The target is a nuclear transport factor 2 family protein from Bacteroidales, or possibly one domain of it: MAADYPDKLIIEEVAQSDSAFGLYYLSQEDKRIMMNAMRQVSDTIMKRTHNMERFDPRDNEVMSLIDWQMRMNAEWRSALFSNIPKADFSGWKLHITYRGVTHQGQPFHALRWYFLDKEGWTVIKTMEQPLP

The starting binder is a nanobody of 118 residues: QVQLQESGGGLVQAGGSLRLSCAASAADEEIFKMGWYRQAPGKERAAAAAAFRGIPEKAADSVKGRFTISRDNAKNTVYLQMNSLKPEDTAVYYCAAMDLFNPDIDYWGQGTQVTVSS

Predicted complex (target, then binder):
């Protein structure tokens, strides 16, 4: 996972911002975007491993996608699959897609979410999920 | 790395106008927020106006109706049109920017003095 500023950064898309109603409340559109990214990663893993029949632990790209997807799912499972109630307006959110290279030289593709305060001055939280 | 170039400050009579400009230069960075903050002597730095990618441009309540911010995303440049200036607007005005990929770090200009005489 790219916790630091990535090398060879290429920004693909910058989404228009939307209102946030608590950090873990997800609109139907938010859920569709997050679930679509998760599905694309799962499809890539299954293709690369022949439905886990030809699993190779030395395939660093696949192993990184599996690890990253598991960590993302652990944090966001409740928000994605439970009915977390809509809170009061808490600020703004947006997401971007981008590519980069870790400091260890591994290429990656990511969807990064930003959660901002009500004024849009301060980033309160970021979250990243993998893309294939 | 973001570098900010401010211009347009100076001395003006109450009721007058000034226009501040700030250009951000950044090699590989997408600038999320650009804006103007001000700091009067002995006071904390406070927001005056901000322009955000994807969020409506906003002036602070204390200057609403008198200051207008605009942003040219292609040039990473913001402008602050200050009208109906009052002596309490006297302050150092700082340009600030935040990079989407370093959101915990704000970049600041050196500041430009605006002095409003009565």
């Amino acid at each position: 996972m790219a916790a630091d500023y990535p090398d060879k950064l290429i920004i693909e898309e910058v989404a228009q911002s939307d209102s946030a109603f608590g950090l873990y409340y997800l609109s139907q559109e938010d859920k569709r975007i997050m679930m679509n990214a998760m599905r694309q990663v799962s499809d890539t893993i299954m293709k690369r491993t022949h439905n886990m029949e030809r699993f190779d632990p030395r395939d660093n790209e696949v192993m990184s996608l599996i690890d990253w997807q598991m960590r993302m799912n652990a944090e966001w499972r409740s928000a994605l699959f439970s009915n977390i109630p809509k809170a009061d307006f808490s600020g703004w959110k947006l997401h971007i897609t981008y590519r980069g290279v870790t400091h260890q030289g591994q290429p990656f593709h990511a969807l990064r979410w930003y959660f901002l305060d009500k004024e849009g001055w301060t980033v309160i939280k970021t979250m990243e999920q993998p893309l294939p | 790395q973001v570098q900010l170039q401010e211009s347009g400050g100076g001395l003006v009579q109450a009721g007058g106008s000034l226009r501040l400009s700030c250009a951000a230069s950044a090699a590989d960075e997408e600038i999320f927020k650009m804006g103007w903050y001000r700091q009067a002597p002995g006071k904390e730095r406070a927001a005056a106006a901000a322009a955000f990618r994807g969020i409506p441009e906003k002036a602070a309540d204390s200057v609403k109706g008198r200051f207008t911010i605009s942003r040219d995303n292609a040039k990473n440049t913001v402008y602050l049109q200050m009208n109906s200036l009052k002596p309490e607007d006297t302050a150092v005005y700082y340009c600030a920017a935040m990079d989407l990929f370093n959101p915990d770090i704000d970049y600041w200009g050196q500041g430009t003095q605006v002095t409003v005489s009565s």

The site combines strand residues of the target, including I11, L94, I96, Y98 and Y114, with loop residues such as Y5, L9, W121 and V123. At the outset, the binder's CDR3 lies against the strands, while parts of CDR1, CDR2 and the framework gather around target W121. Numbering runs sequentially along each chain and follows no antibody scheme.

All structures and binding effects described here are computed, and none has been measured. Each step alters the working design, the best so far, which changes only when a variant is predicted to surpass it.

The first step makes two CDR2 swaps, F52L and I55G. F52 rests on target G120 and W121, and I55 on target S17 and W92. The model suggests that the pair leaves affinity lower than before. No reliable binding pose emerges. Both swaps remove nonpolar surface, a plausible cost, but their effects cannot be separated.

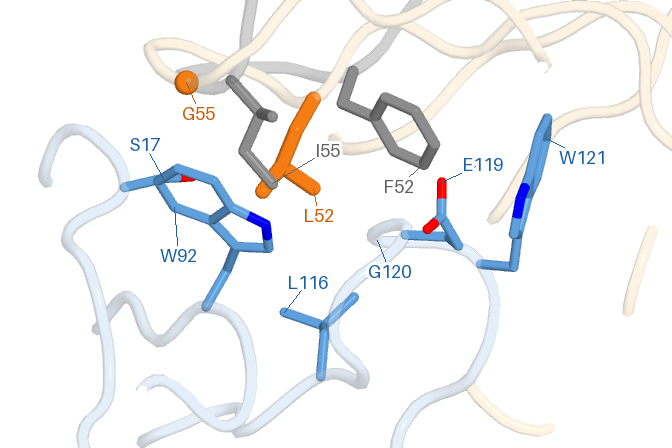
F52L and I55G near target S17, W92, G120 and W121, with old side chains in gray, new ones in orange and target residues in blue. Only one of the repeated predictions is pictured each time, with dashes for its possible hydrogen bonds; a bond that most other predictions lack is treated as absent in the text.

Next comes P103F in CDR3, where the proline lies against target V123. Introduced into the binder, it compromises predicted affinity, and the model cannot place the binder with confidence. Proline restricts the backbone, so phenylalanine may loosen the loop as well as crowd the site.

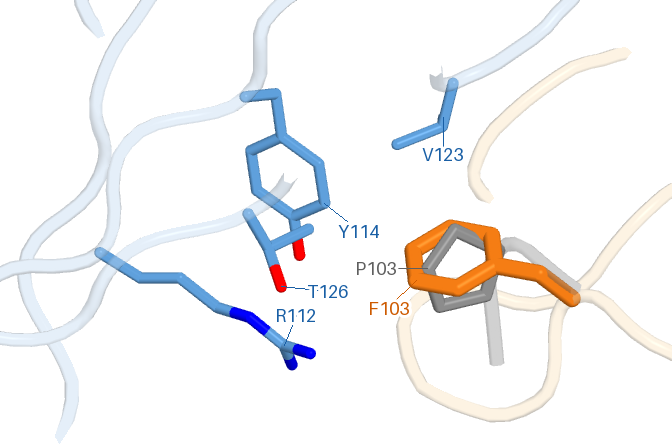
P103F with target R112, Y114, V123 and T126.

The neighboring swap, N102W, replaces a CDR3 asparagine that touches target Y5. In terms of predicted binding, it makes the binder inferior to the working design. The pose becomes uncertain. Tryptophan could in principle stack on tyrosine, but its broad, rigid ring system may not fit here.

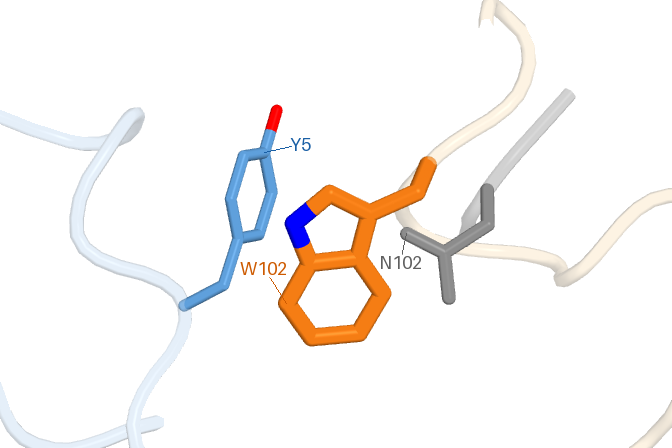
N102W beside target Y5.

The following step combines F101V with N102M. Binder F101 sits among target Y5, L9, I11, I96, Y98 and R112, while N102 meets Y5. The model suggests that affinity falls, and it finds no dependable pose. Valine may be too short to fill this largely hydrophobic pocket, though the methionine could also contribute.

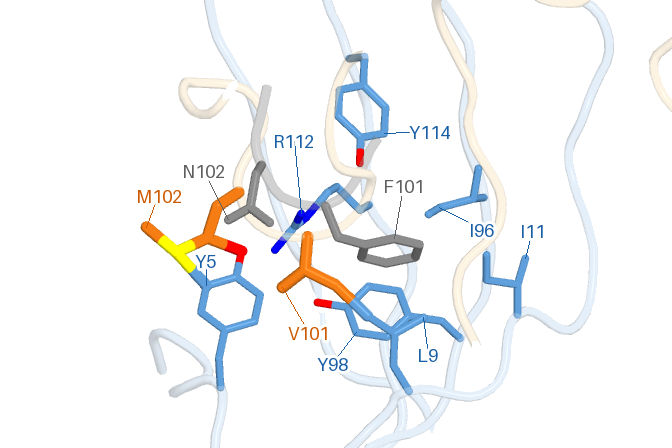
F101V and N102M among target Y5, L9, I11, I96, Y98 and R112.

D28N removes a negative charge from a CDR1 position with no steady target contact. With this swap, predicted affinity is roughly conserved, and the working design stands. The asparagine makes no lasting contact either, which probably explains the indifference.

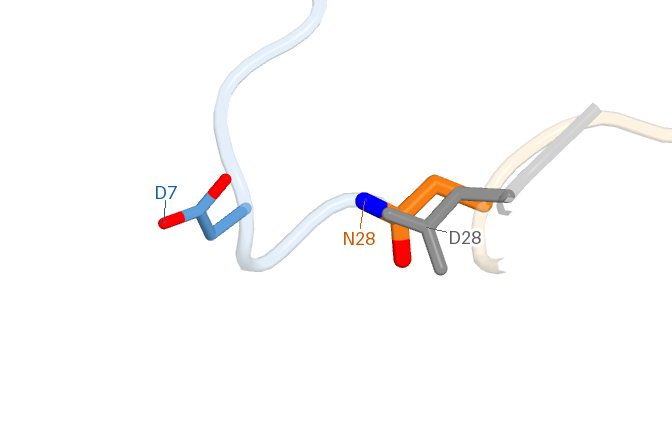
D28N and target D7.

F101M tests a flexible side chain where the binder's phenyl ring occupies the pocket around target I11 and Y98. The variant is predicted to bind on par with the working design, which keeps F101. Methionine retains target L9, I11, Y98 and R112 but lets go of Y5 and I96. A long hydrophobic chain can apparently stand in for the ring.

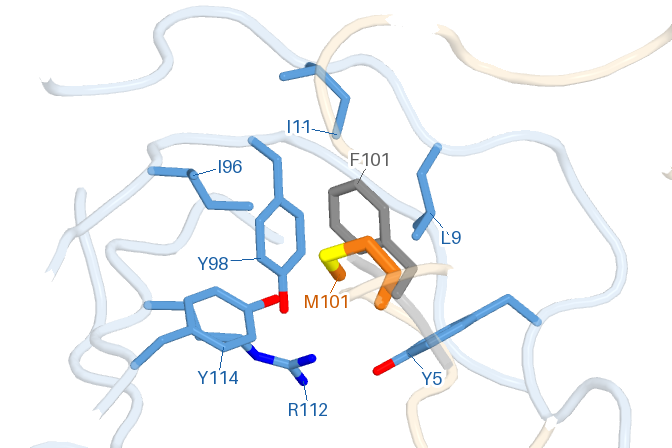
F101M among target Y5, L9, I11, I96, Y98 and R112.

D28N now returns alongside N102R, pairing the position without steady contacts with the one against target Y5. The model suggests that affinity is higher than before, and this variant becomes the working design. R102 lies against Y5, and N28 grazes target L9. The pose shifts: binder I31 takes over from E30 at target I11, F52 replaces F32 at target L94, and K33 gains a hydrogen bond to the target's G120 backbone, while A50 leaves target W121.

Since D28N alone changes little, arginine is the likelier source of the gain. Its flexible, positively charged side chain may suit the tyrosine ring better than asparagine or tryptophan does.

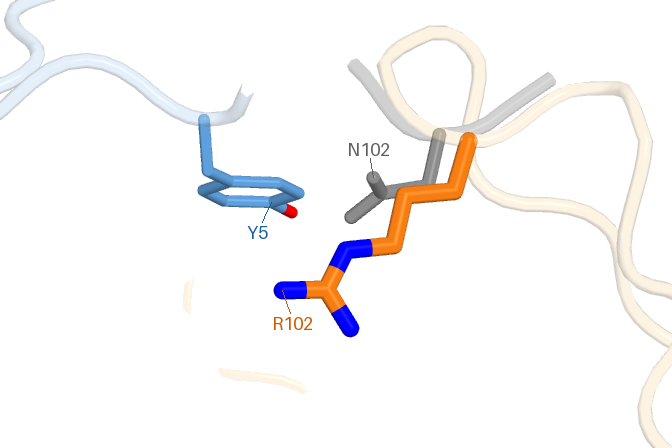
N102R beside target Y5.

The next step joins G35E in CDR1 with M98W in CDR3. G35 only brushes target W121, while M98 presses on target W121 and V123. Together the swaps severely compromise predicted affinity, leaving no credible pose. Both add bulk near W121, and glutamate may also bury a charge, so either could obstruct that ring's seat on the binder.

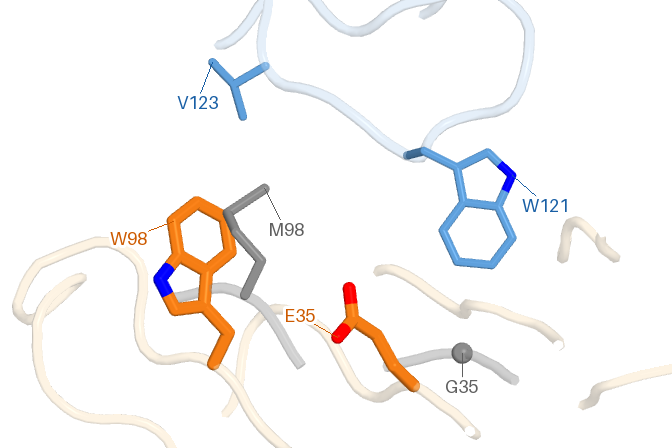
G35E and M98W near target W121 and V123.

P103F is then tried in the updated working design, whose proline still touches target V123. In predicted binding, the variant is far inferior, again without a trustworthy pose. The same direction in two backgrounds strengthens the inference that this position needs proline's compactness or rigidity.

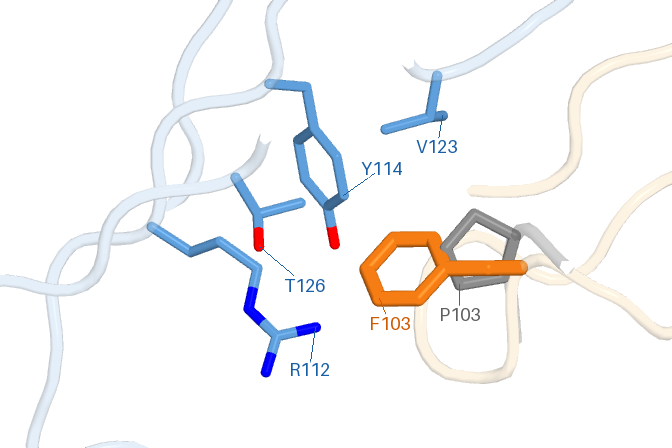
P103F in the updated binder, with target R112, Y114, V123 and T126.

E30D in CDR1 comes next, together with K58F in CDR2. E30 skims target V14, and K58 skims target K118 and E119. The model suggests that the pair raises affinity, and both swaps are carried forward. D30 remains marginal, whereas F58 settles against E119. Its ring may cover the nonpolar stem of that glutamate, although neither swap is tested alone. The gain comes despite the loss of hydrogen bonds from binder K33 to target W121 and binder R53 to target S17, and of the contact between binder I55 and target W92.

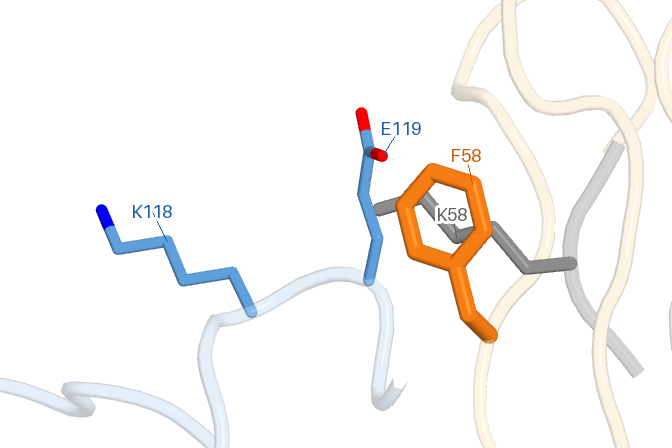
K58F beside target K118 and E119.

I31V trims one carbon from a CDR1 side chain resting on target I11. Introduced into the binder, it reduces predicted affinity and is set aside. Valine still touches I11, while binder K33 regains its hydrogen bond to the target's W121 backbone and binder I55 returns to target W92. These contacts do not explain the decline, though a looser fit against I11 is possible.

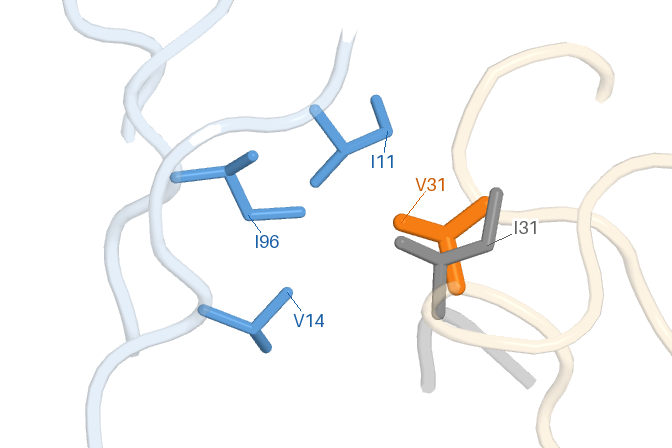
I31V with target I11, V14 and I96.

F101L and R102S together alter the binder's pocket-filling phenylalanine and the arginine against target Y5. The resulting binder is predicted to be far inferior to the working design, and its placement is unresolved. Leucine is hydrophobic but lacks the reach of phenylalanine or methionine, and serine offers Y5 little surface. Either shortfall could be responsible.

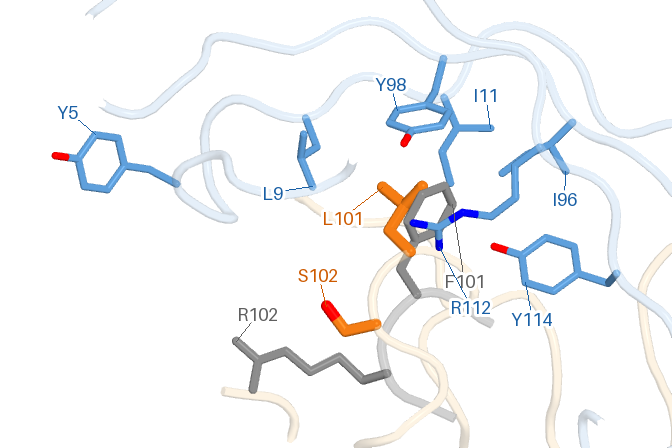
F101L and R102S among target Y5, L9, I11, I96, Y98 and R112.

D106R reverses the charge of a CDR3 residue that hydrogen-bonds to target W121. The model suggests that affinity rises, and the swap enters the working design. R106 bonds to the backbone of W121 and also lies against that residue, while binder Y37 and A50 come back into contact with it. Arginine probably suits this position because it can donate a hydrogen bond while its long chain helps enclose the tryptophan.

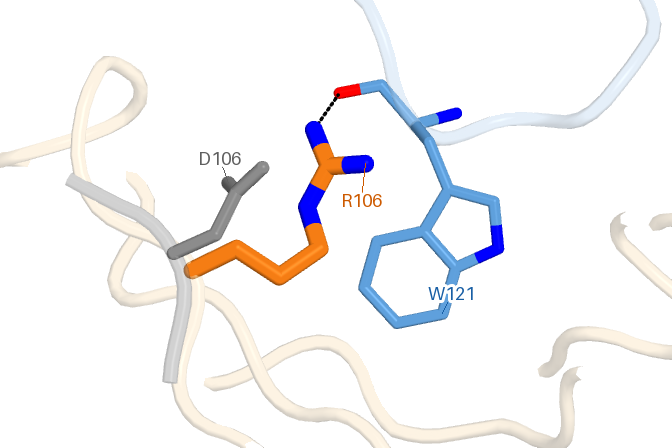
D106R beside target W121.

The next step pairs F52L with P103F. Binder F52 now rests on target V14 and L94, and P103 on target V123. Predicted affinity is badly compromised, and the model settles on no convincing pose. Because P103F is unfavorable by itself, this result says little about leucine at position 52.

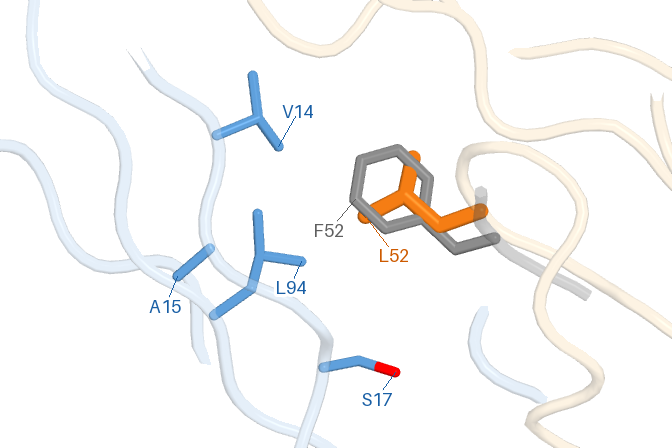
F52L with target V14, A15, S17 and L94.

E57G and F58Y change adjacent CDR2 residues. E57 hydrogen-bonds to target S17 and lies against both it and target W92, while F58 covers target E119. For predicted binding, the variant falls far below the working design. G57 hardly reaches S17, although Y58 touches W92 as well as E119. The pose shifts, adding a hydrogen bond from binder R106 to target T122 but separating binder L100 from target L94 and I96, and binder K33 from target G120. Losing the glutamate's anchor is a plausible cause, though the tyrosine may share responsibility.

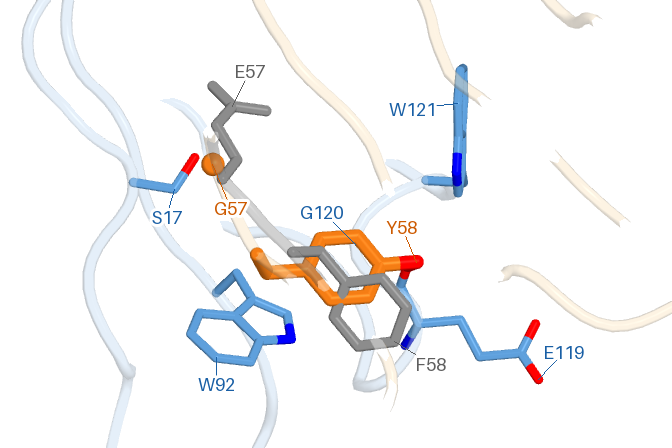
E57G and F58Y, with the old binder laid onto the new pose, near target S17, W92, E119, G120 and W121.

F58M is then combined with D99S in CDR3. F58 lies on target E119, and D99 makes glancing contact with target Y5. The model suggests that affinity ends up much lower than before. M58 meets target W92 instead of E119, and S99 has no stable partner. In the shifted pose, binder I55 and M98 gain contacts, but I31 leaves target I11, F52 leaves target V14, and E57 loses its bond to target S17. The ring may help position the binder, or the aspartate may shape CDR3; this step cannot distinguish the two.

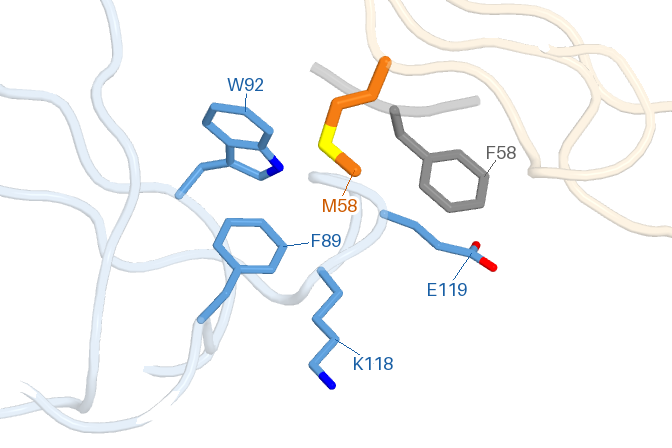
F58M with target F89, W92, K118 and E119.

I31K and F101S put polar side chains at two hydrophobic positions. Binder I31 touches target I11, and F101 fills the adjoining pocket, now including target P6. With both swaps, predicted affinity is sharply reduced. K31 still meets I11, but S101 only grazes target Y5, L9 and I11. Binder L100 loses target I96 and R102 loses Y5, while new hydrogen bonds link binder F52 to target Q16 and R53 to target V14. These apparently cannot make up for the vacated pocket, although lysine's charge beside I11 may also hurt.

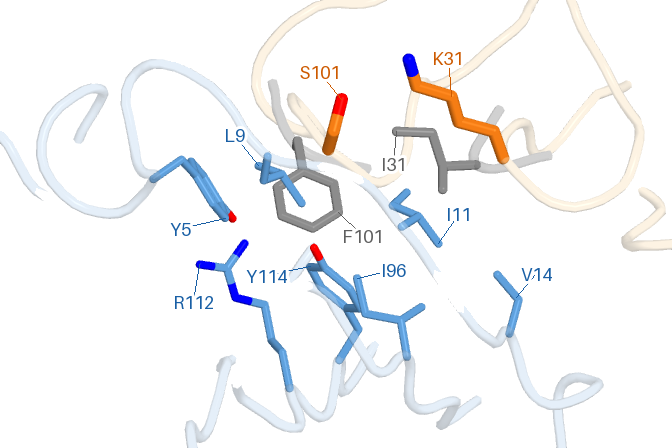
I31K and F101S among target Y5, L9, I11, V14, I96, R112 and Y114.

The best design overall carries D28N, E30D, K58F, N102R and D106R. It is predicted to bind far better than the starting nanobody, with a confidently modelled interface.

Its sequence is: QVQLQESGGGLVQAGGSLRLSCAASAANEDIFKMGWYRQAPGKERAAAAAAFRGIPEFAADSVKGRFTISRDNAKNTVYLQMNSLKPEDTAVYYCAAMDLFRPDIRYWGQGTQVTVSS

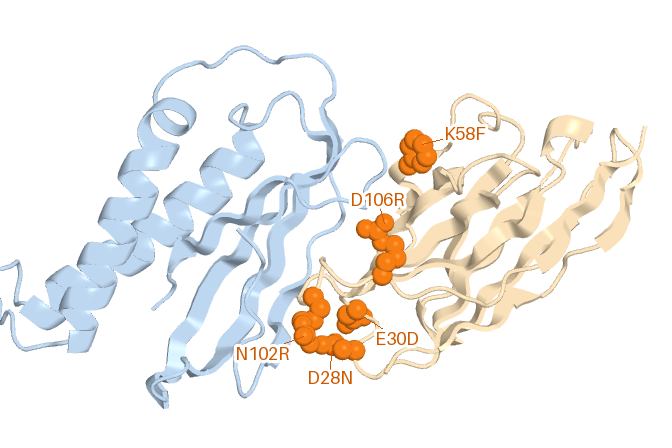
The whole final complex, with the target in pale blue, the binder in pale orange and side chains that differ from the start as orange spheres.

The predictions favor a binder that fills the pocket around target L9, I11, I96 and Y98 with a large hydrophobic residue at position 101, either phenylalanine or, in the one background tested, methionine. Beside it, binder L100 covers target L94 and I96 and forms a backbone hydrogen bond to target Y114, though it is never varied. Arginine is favored at 102 against target Y5, proline at 103 against target V123, and isoleucine over valine at 31 against target I11.

Target W121 is the other focus. The favored design surrounds it with binder K33, Y37, A50, A96 and M98, plus an arginine at 106 that bonds to its backbone. In CDR2, on less direct evidence, the predictions favor phenylalanine at 52 against target V14 and L94, glutamate at 57 bonding to target S17, and phenylalanine at 58 against target E119. They disfavor tryptophan at 102 and phenylalanine at 103 and, judging from paired swaps, shorter side chains at 101 and added bulk at 35 and 98.